# A minibinder against a Methylobacterium DUF1488 protein

The binder covers a surface of the Methylobacterium DUF1488 domain-containing protein that includes a loop bearing a proline and a tyrosine, the neighbouring strands and an acidic helix. It is a 75-residue minibinder that initially meets this surface mostly through its second helix.

Target sequence: MPKHLCIDPHDPYAQHEVLVEFERDGSGLRLVAVIDGYDDDILGDLVEAQREDLRREIADADCPLADPIPMPPNHGTTSSLAPR

Starting binder: NNLSREERLARIEMYARMIELIDRIREALDNYVQREIAGMGEEEKEEFIASMAGIFYSLRLMKKHLERLIEHLAQ

Structure prediction before any mutation:
Amino acid sequence: MPKHLCIDPHDPYAQHEVLVEFERDGSGLRLVAVIDGYDDDILGDLVEAQREDLRREIADADCPLADPIPMPPNHGTTSSLAPR
Amino acid sequence: NNLSREERLARIEMYARMIELIDRIREALDNYVQREIAGMGEEEKEEFIASMAGIFYSLRLMKKHLERLIEHLAQ
């Protein structure tokens, strides 16, 4: 199972990381689990914008020779206002 | 592999300096946020922190990219 350390989408200070388990299927990524520092799988608690940030982070890690111009992230914002 | 040892070291040094600058910016931003939220109520505090989160994320992401570039050159 491929894994990658990503920035915790629930941390507005971007200090903590989550372990993302994923599968590649053709040109896309399917997230399988998102394990936080408390060993909890928080994938079900993420909104789609947060899931897309994780996919982009993983995709960017596969391009070590080029630095893409980053898009503005959705990190730390949500309509639910559920702080961590 | 086509870079000389001197060229690799020079790039590593430049990227490490960029990481140091990013860390200084993050620290200054954190200090600014802590000063601003000290007098806020909980709802206002949450909104302010959320408004700043994209900047913290971008700084951390740039740092992670630079670290990966250094790892590649150090192989």

All structures and changes in binding described here are computed, and none has been checked by measurement. Each variant is compared with the baseline, the best design so far, and its substitutions carry forward only if it becomes the new baseline.

## Helix 2 against the target's loop, strands and helix

Can R60F be regarded as beneficial for engagement of the target? No, it is predicted to be strongly detrimental. Binder R60 rests against target I7, A14 and E17, hydrogen-bonds to the backbone of A14 and Q15, and forms a salt bridge with E17. With phenylalanine, no reliable bound arrangement emerges, perhaps because a rigid ring fits poorly where a flexible chain lay.

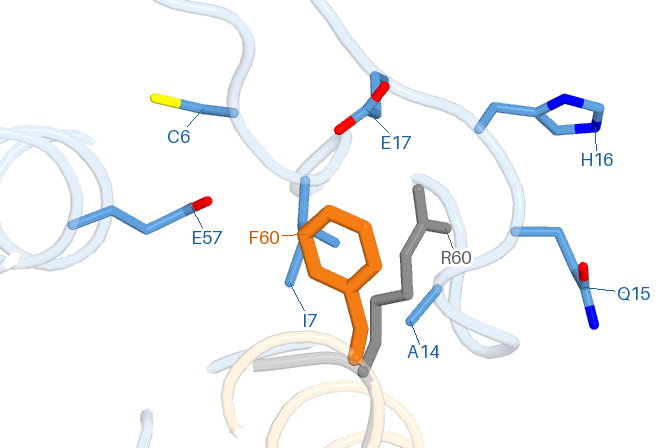
R60F is overlaid on the earlier pose, with the old side chain gray, the new one orange and target residues, including I7, A14 and E17, blue. Only one of the repeated predictions is pictured each time, with dashes for its possible hydrogen bonds; some don't hold up in repeat predictions, and the text doesn't count them.

Is the effect of A53V on interface affinity enhancing, neutral or detrimental? Detrimental, by a large predicted margin. Binder A53 lies against target P12 and H75, whereas the valine variant cannot be placed with confidence. Valine branches next to the backbone, which may be awkward at this helical position.

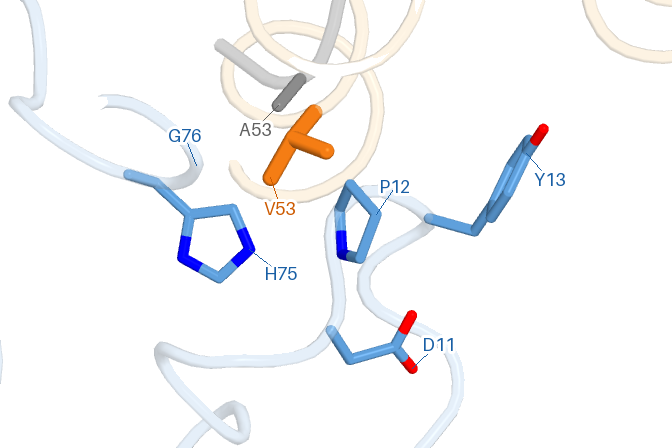
A53V is overlaid on the earlier pose beside target P12, Y13 and H75.

How would you characterise the impact of Y57R on the bound state? The modelled complex is stabilised, and this variant becomes the baseline. Binder Y57 touches target I7, P73 and H75; arginine instead meets target D53 and forms a salt bridge with E57. Binder L61 gains contact with target I7, while binder K64 and H65 lose their packing against target I7 and D60, respectively. In this setting, a positive charge plausibly suits the acidic helix.

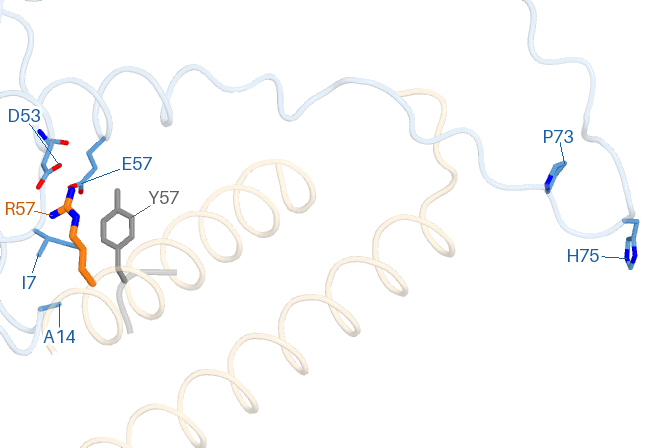
Y57R is shown with target I7, D53, E57, P73 and H75.

## Around target Y13

Does D30F benefit engagement of the target? Yes, it is predicted to, and it joins the baseline. Binder D30, on helix 1, only grazes target Y13, while phenylalanine packs against it. An aromatic ring probably gives the tyrosine a better partner than a short, charged side chain does.

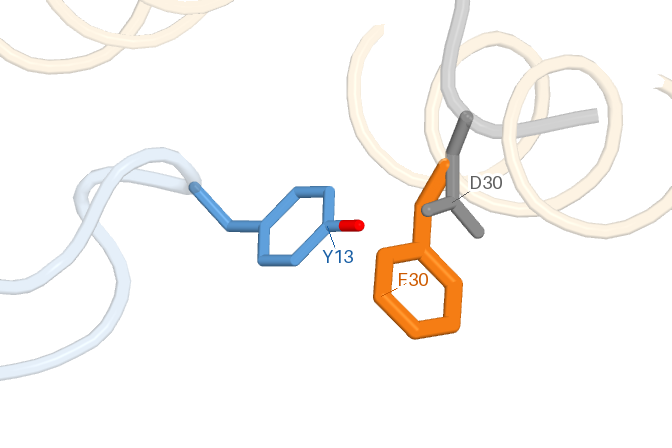
D30F is shown beside target Y13.

How should the effect of F56W on affinity be classified? As detrimental, according to the prediction. Either ring at this helix 2 position contacts target Y13, but with tryptophan, Y13 loses its packing with binder V33 and its hydrogen bond with binder Q34. The larger ring may disturb the fit of its neighbours around the tyrosine.

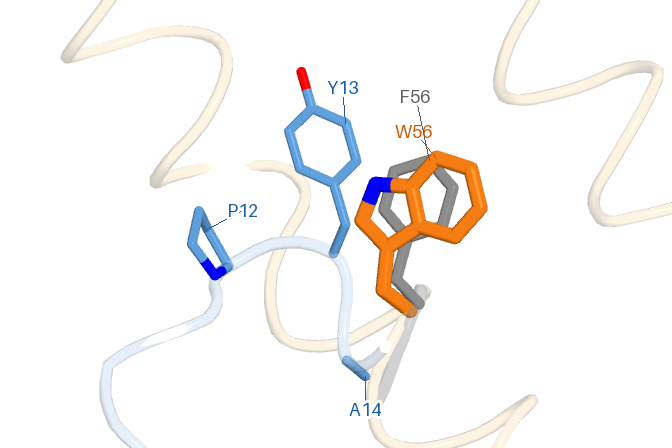
F56W is shown with target P12, Y13 and A14, the old binder overlaid on the new pose.

## The binder's N-terminus and helix 1

What does R11Y do to the bound state? Its computed stability is essentially unaltered. Binder R11 skims target P68, and tyrosine settles against target P72 instead. This peripheral contact seems to add little by itself.

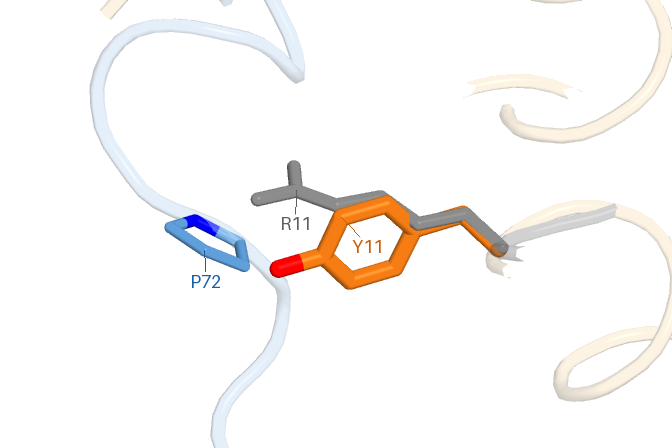
R11Y is shown near target P72, the old binder overlaid on the new pose.

Can N1S be considered beneficial for binding? No, it is predicted to be inconsequential. Neither asparagine nor serine at the binder's tip makes a lasting contact with the target here.

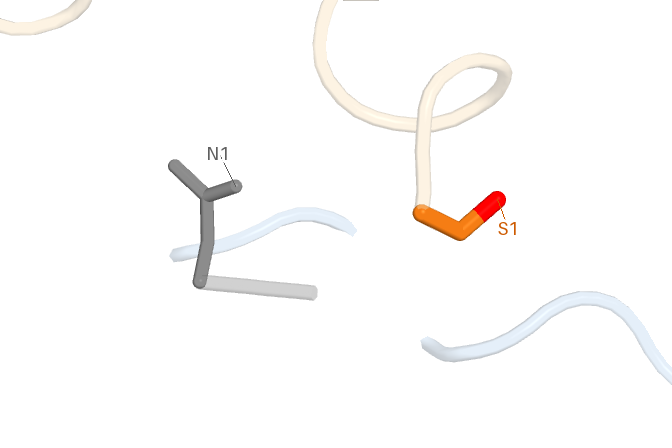
N1S is shown with the old binder overlaid on the new pose and no target residue near enough to draw.

Is R26Y enhancing, neutral or detrimental for affinity? About neutral, as modelled. Binder R26 hydrogen-bonds to the backbone of target A14; tyrosine bonds instead to target Q15 and the Y13 backbone. Binder R57 gains a bond to the backbone of target D53, but binder V33 and R60 lose their packing against target Y13 and A14, respectively. The gains and losses may cancel.

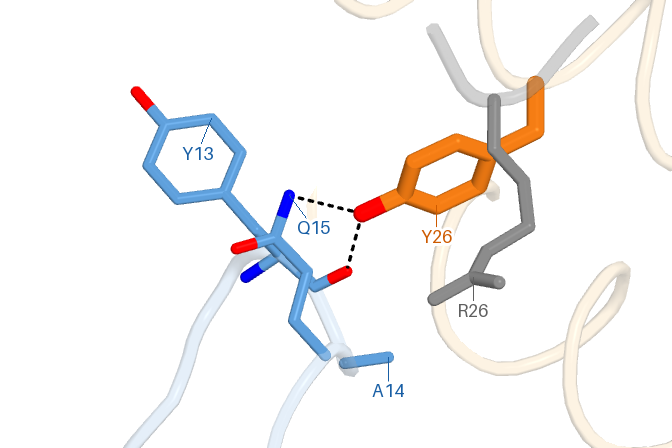
R26Y is shown with target Y13, A14 and Q15.

## Along the target loop from P12 to Q15

How does I49K + A53N + H72F affect the bound state? It is predicted to be greatly destabilised. Binder K49 keeps the isoleucine's contact with target Y13 but loses P12. Binder N53 stays against target P12 and adds hydrogen bonds to the D11 and P12 backbone, while binder F72 touches target L65 as histidine did. Binder R60 also stops packing against target A14. Placing a charge in a nonpolar patch may be costly, but no single substitution can be blamed.

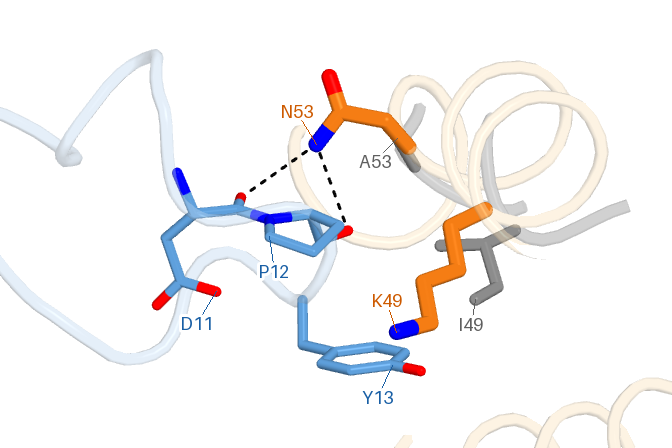
I49K + A53N is shown with target D11, P12 and Y13.

Does N31D + R60V + E67Q improve engagement of the target? No, its computed effect is negligible. Binder positions 31 and 67 make no persistent contact before or after. Valine keeps the packing against target I7 and A14 but gives up the arginine's hydrogen bonds and salt bridge, and binder K64 loses a salt bridge with target E57. The contacts do not explain this tolerance, though it suggests that R60F suffers more from shape than from lost charge.

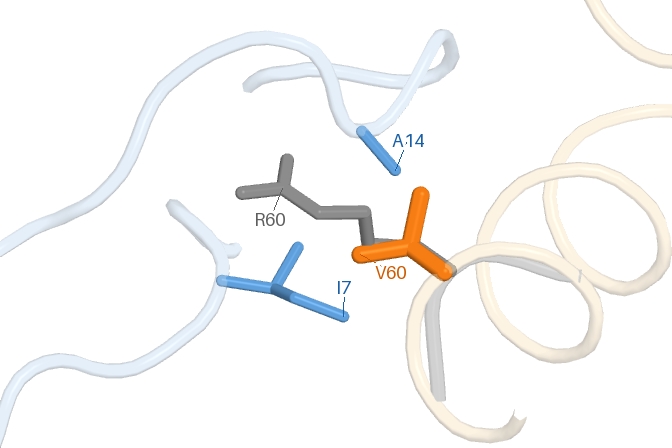
R60V is shown with target I7 and A14, the old binder overlaid on the new pose.

How would you classify the effect of R26M on affinity? Neutral, in the prediction. The binder loses its hydrogen bond to the backbone of target A14, and methionine only brushes target Y13 and Q15. As with R26Y, that bond appears dispensable.

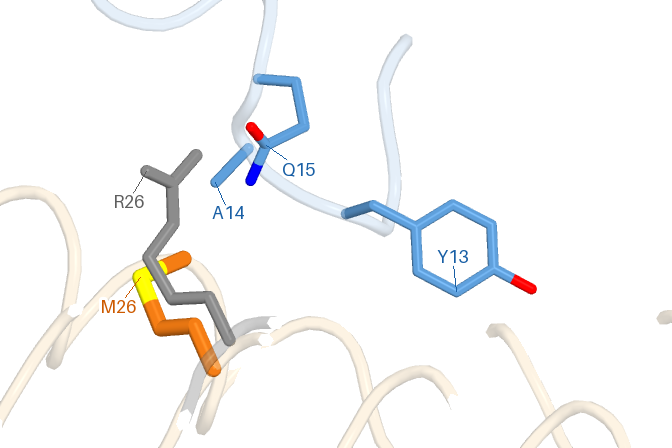
R26M is shown with target Y13, A14 and Q15.

## The target's acidic patches and proline-rich tail

What is the impact of N1S + R11Y + R57Y on the bound state? It is predicted to be stabilised, and all three substitutions enter the baseline. Binder S1 now hydrogen-bonds to target D67, and binder Y11 rests on P68, which arginine hardly reached. Restoring binder Y57 keeps contact with target D53 and adds I7, giving up the E57 salt bridge but removing a positive charge near target R56. Binder L3 also gains target P68 and P70, and binder H72 bonds to target D67. Since N1S and R11Y are each neutral alone, and arginine outranked tyrosine earlier, the benefit probably depends on the combination.

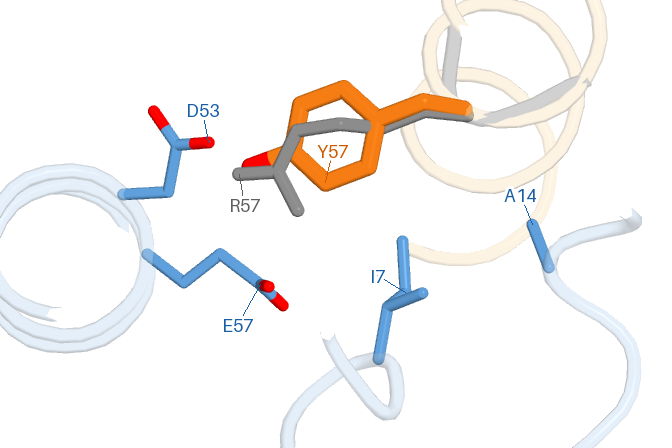
R57Y is shown with target I7, A14, D53 and E57, the old binder overlaid on the new pose.

Can K64V be regarded as beneficial? No, it is expected to be inconsequential for binding. Binder K64 bonds to the backbone of target L5, touches I7 and pairs with E17, whereas valine holds no steady contact. New packing and hydrogen bonding between binder Y57 and target E57 may compensate.

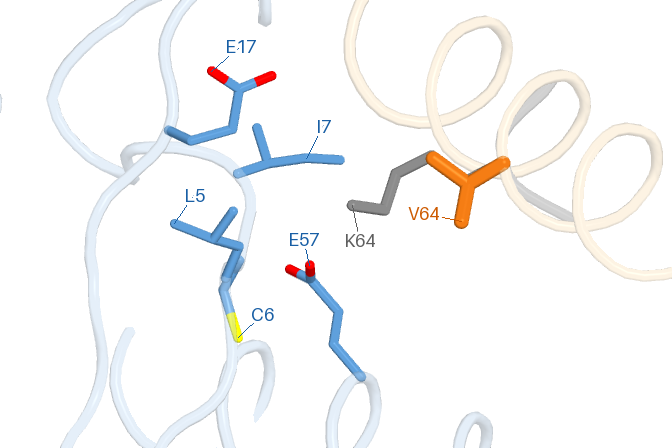
K64V is shown with target L5, I7, E17 and E57.

Does S1N + A10W + M14L raise affinity, lower it or leave it alone? Predicted affinity stays about level. Binder N1 loses the serine's bond to target D67. Binder positions 10 and 14, previously out of contact, reach the target's tail: tryptophan lies against L81, A82 and P83 and bonds to the L81 backbone, while leucine meets P83, as does binder E13. Contacts with a possibly mobile tail may be worth little, or may offset the lost bond.

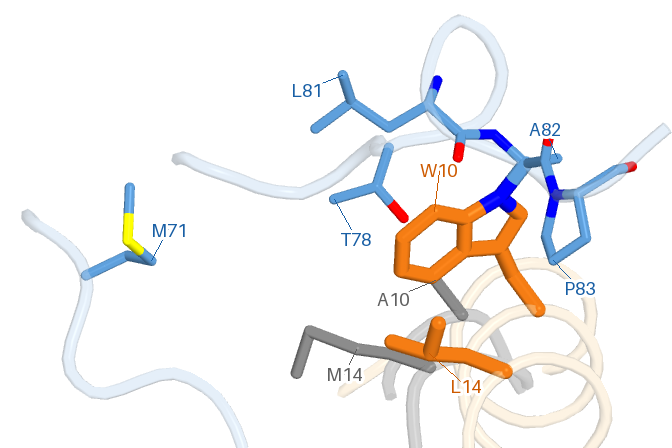
A10W + M14L is shown with target M71, T78, L81, A82 and P83.

## Beside target P12, Y13 and P70

How would you describe the impact of A53S on the bound state? Modelled stability is essentially unchanged. The binder's serine sits against target P12 as alanine does, and its small hydroxyl is apparently accommodated.

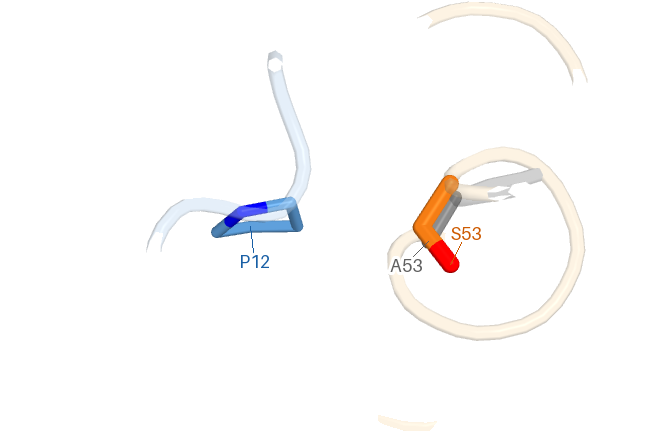
A53S is shown beside target P12.

Is E7H + F30Y + A53E beneficial for engagement? No, it is predicted to make little difference. Binder position 7 still only grazes target P70 and M71, binder Y30 keeps a ring against target Y13, and binder E53 still contacts target P12. Tolerance of glutamate here suggests that size alone does not explain the A53V result.

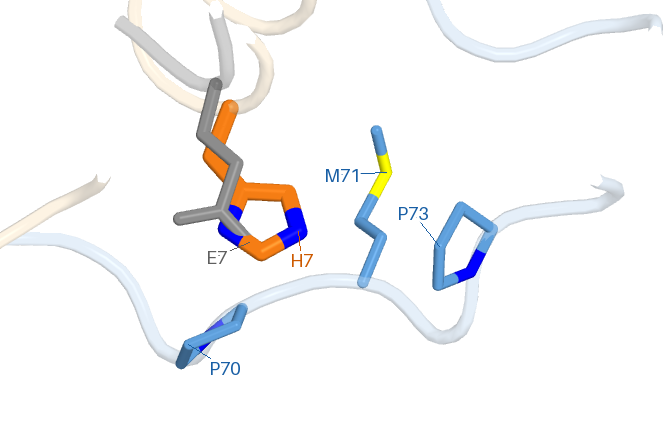
E7H is shown with target P70, M71 and P73.

## The whole interface

The best design is the N1S + R11Y + R57Y variant. It differs from the start by N1S + R11Y + D30F, position 57 having returned to tyrosine, and ranks far above it in predicted binding, with a confidently modelled interface.

Final binder: SNLSREERLAYIEMYARMIELIDRIREALFNYVQREIAGMGEEEKEEFIASMAGIFYSLRLMKKHLERLIEHLAQ

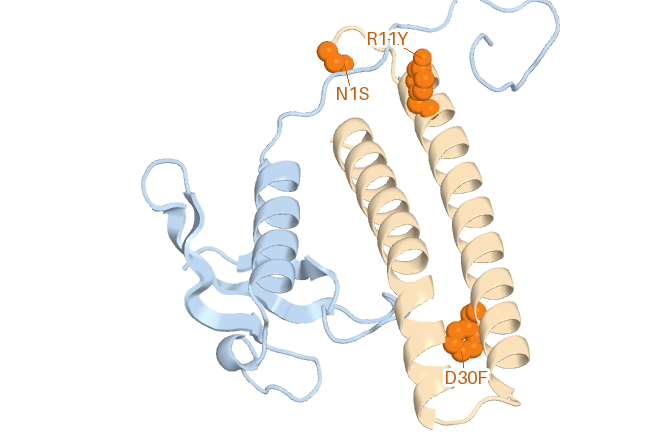
The final complex shows the target in pale blue and the binder in pale orange, with the side chains of N1S + R11Y + D30F as orange spheres.

What does this target want from a binder? The predictions favor a nonpolar cradle for target P12 and Y13, built from binder V33, I49, A53, F56 and an aromatic ring at 30, with a hydrogen bond from Q34. Binder Y57, R60, L61 and K64 cover target I7, although the charges at 60 and 64 appear replaceable, and arginine can also serve at 57. Binder S1, L3, Y11, R68 and H72 extend the interface along the target loop from L65 to P70.

The predictions disfavor phenylalanine at binder position 60, valine at 53, tryptophan at 56 and the combination I49K + A53N + H72F. They favor keeping the close fit around target P12, Y13 and I7 over simply adding bulk or hydrogen bonds.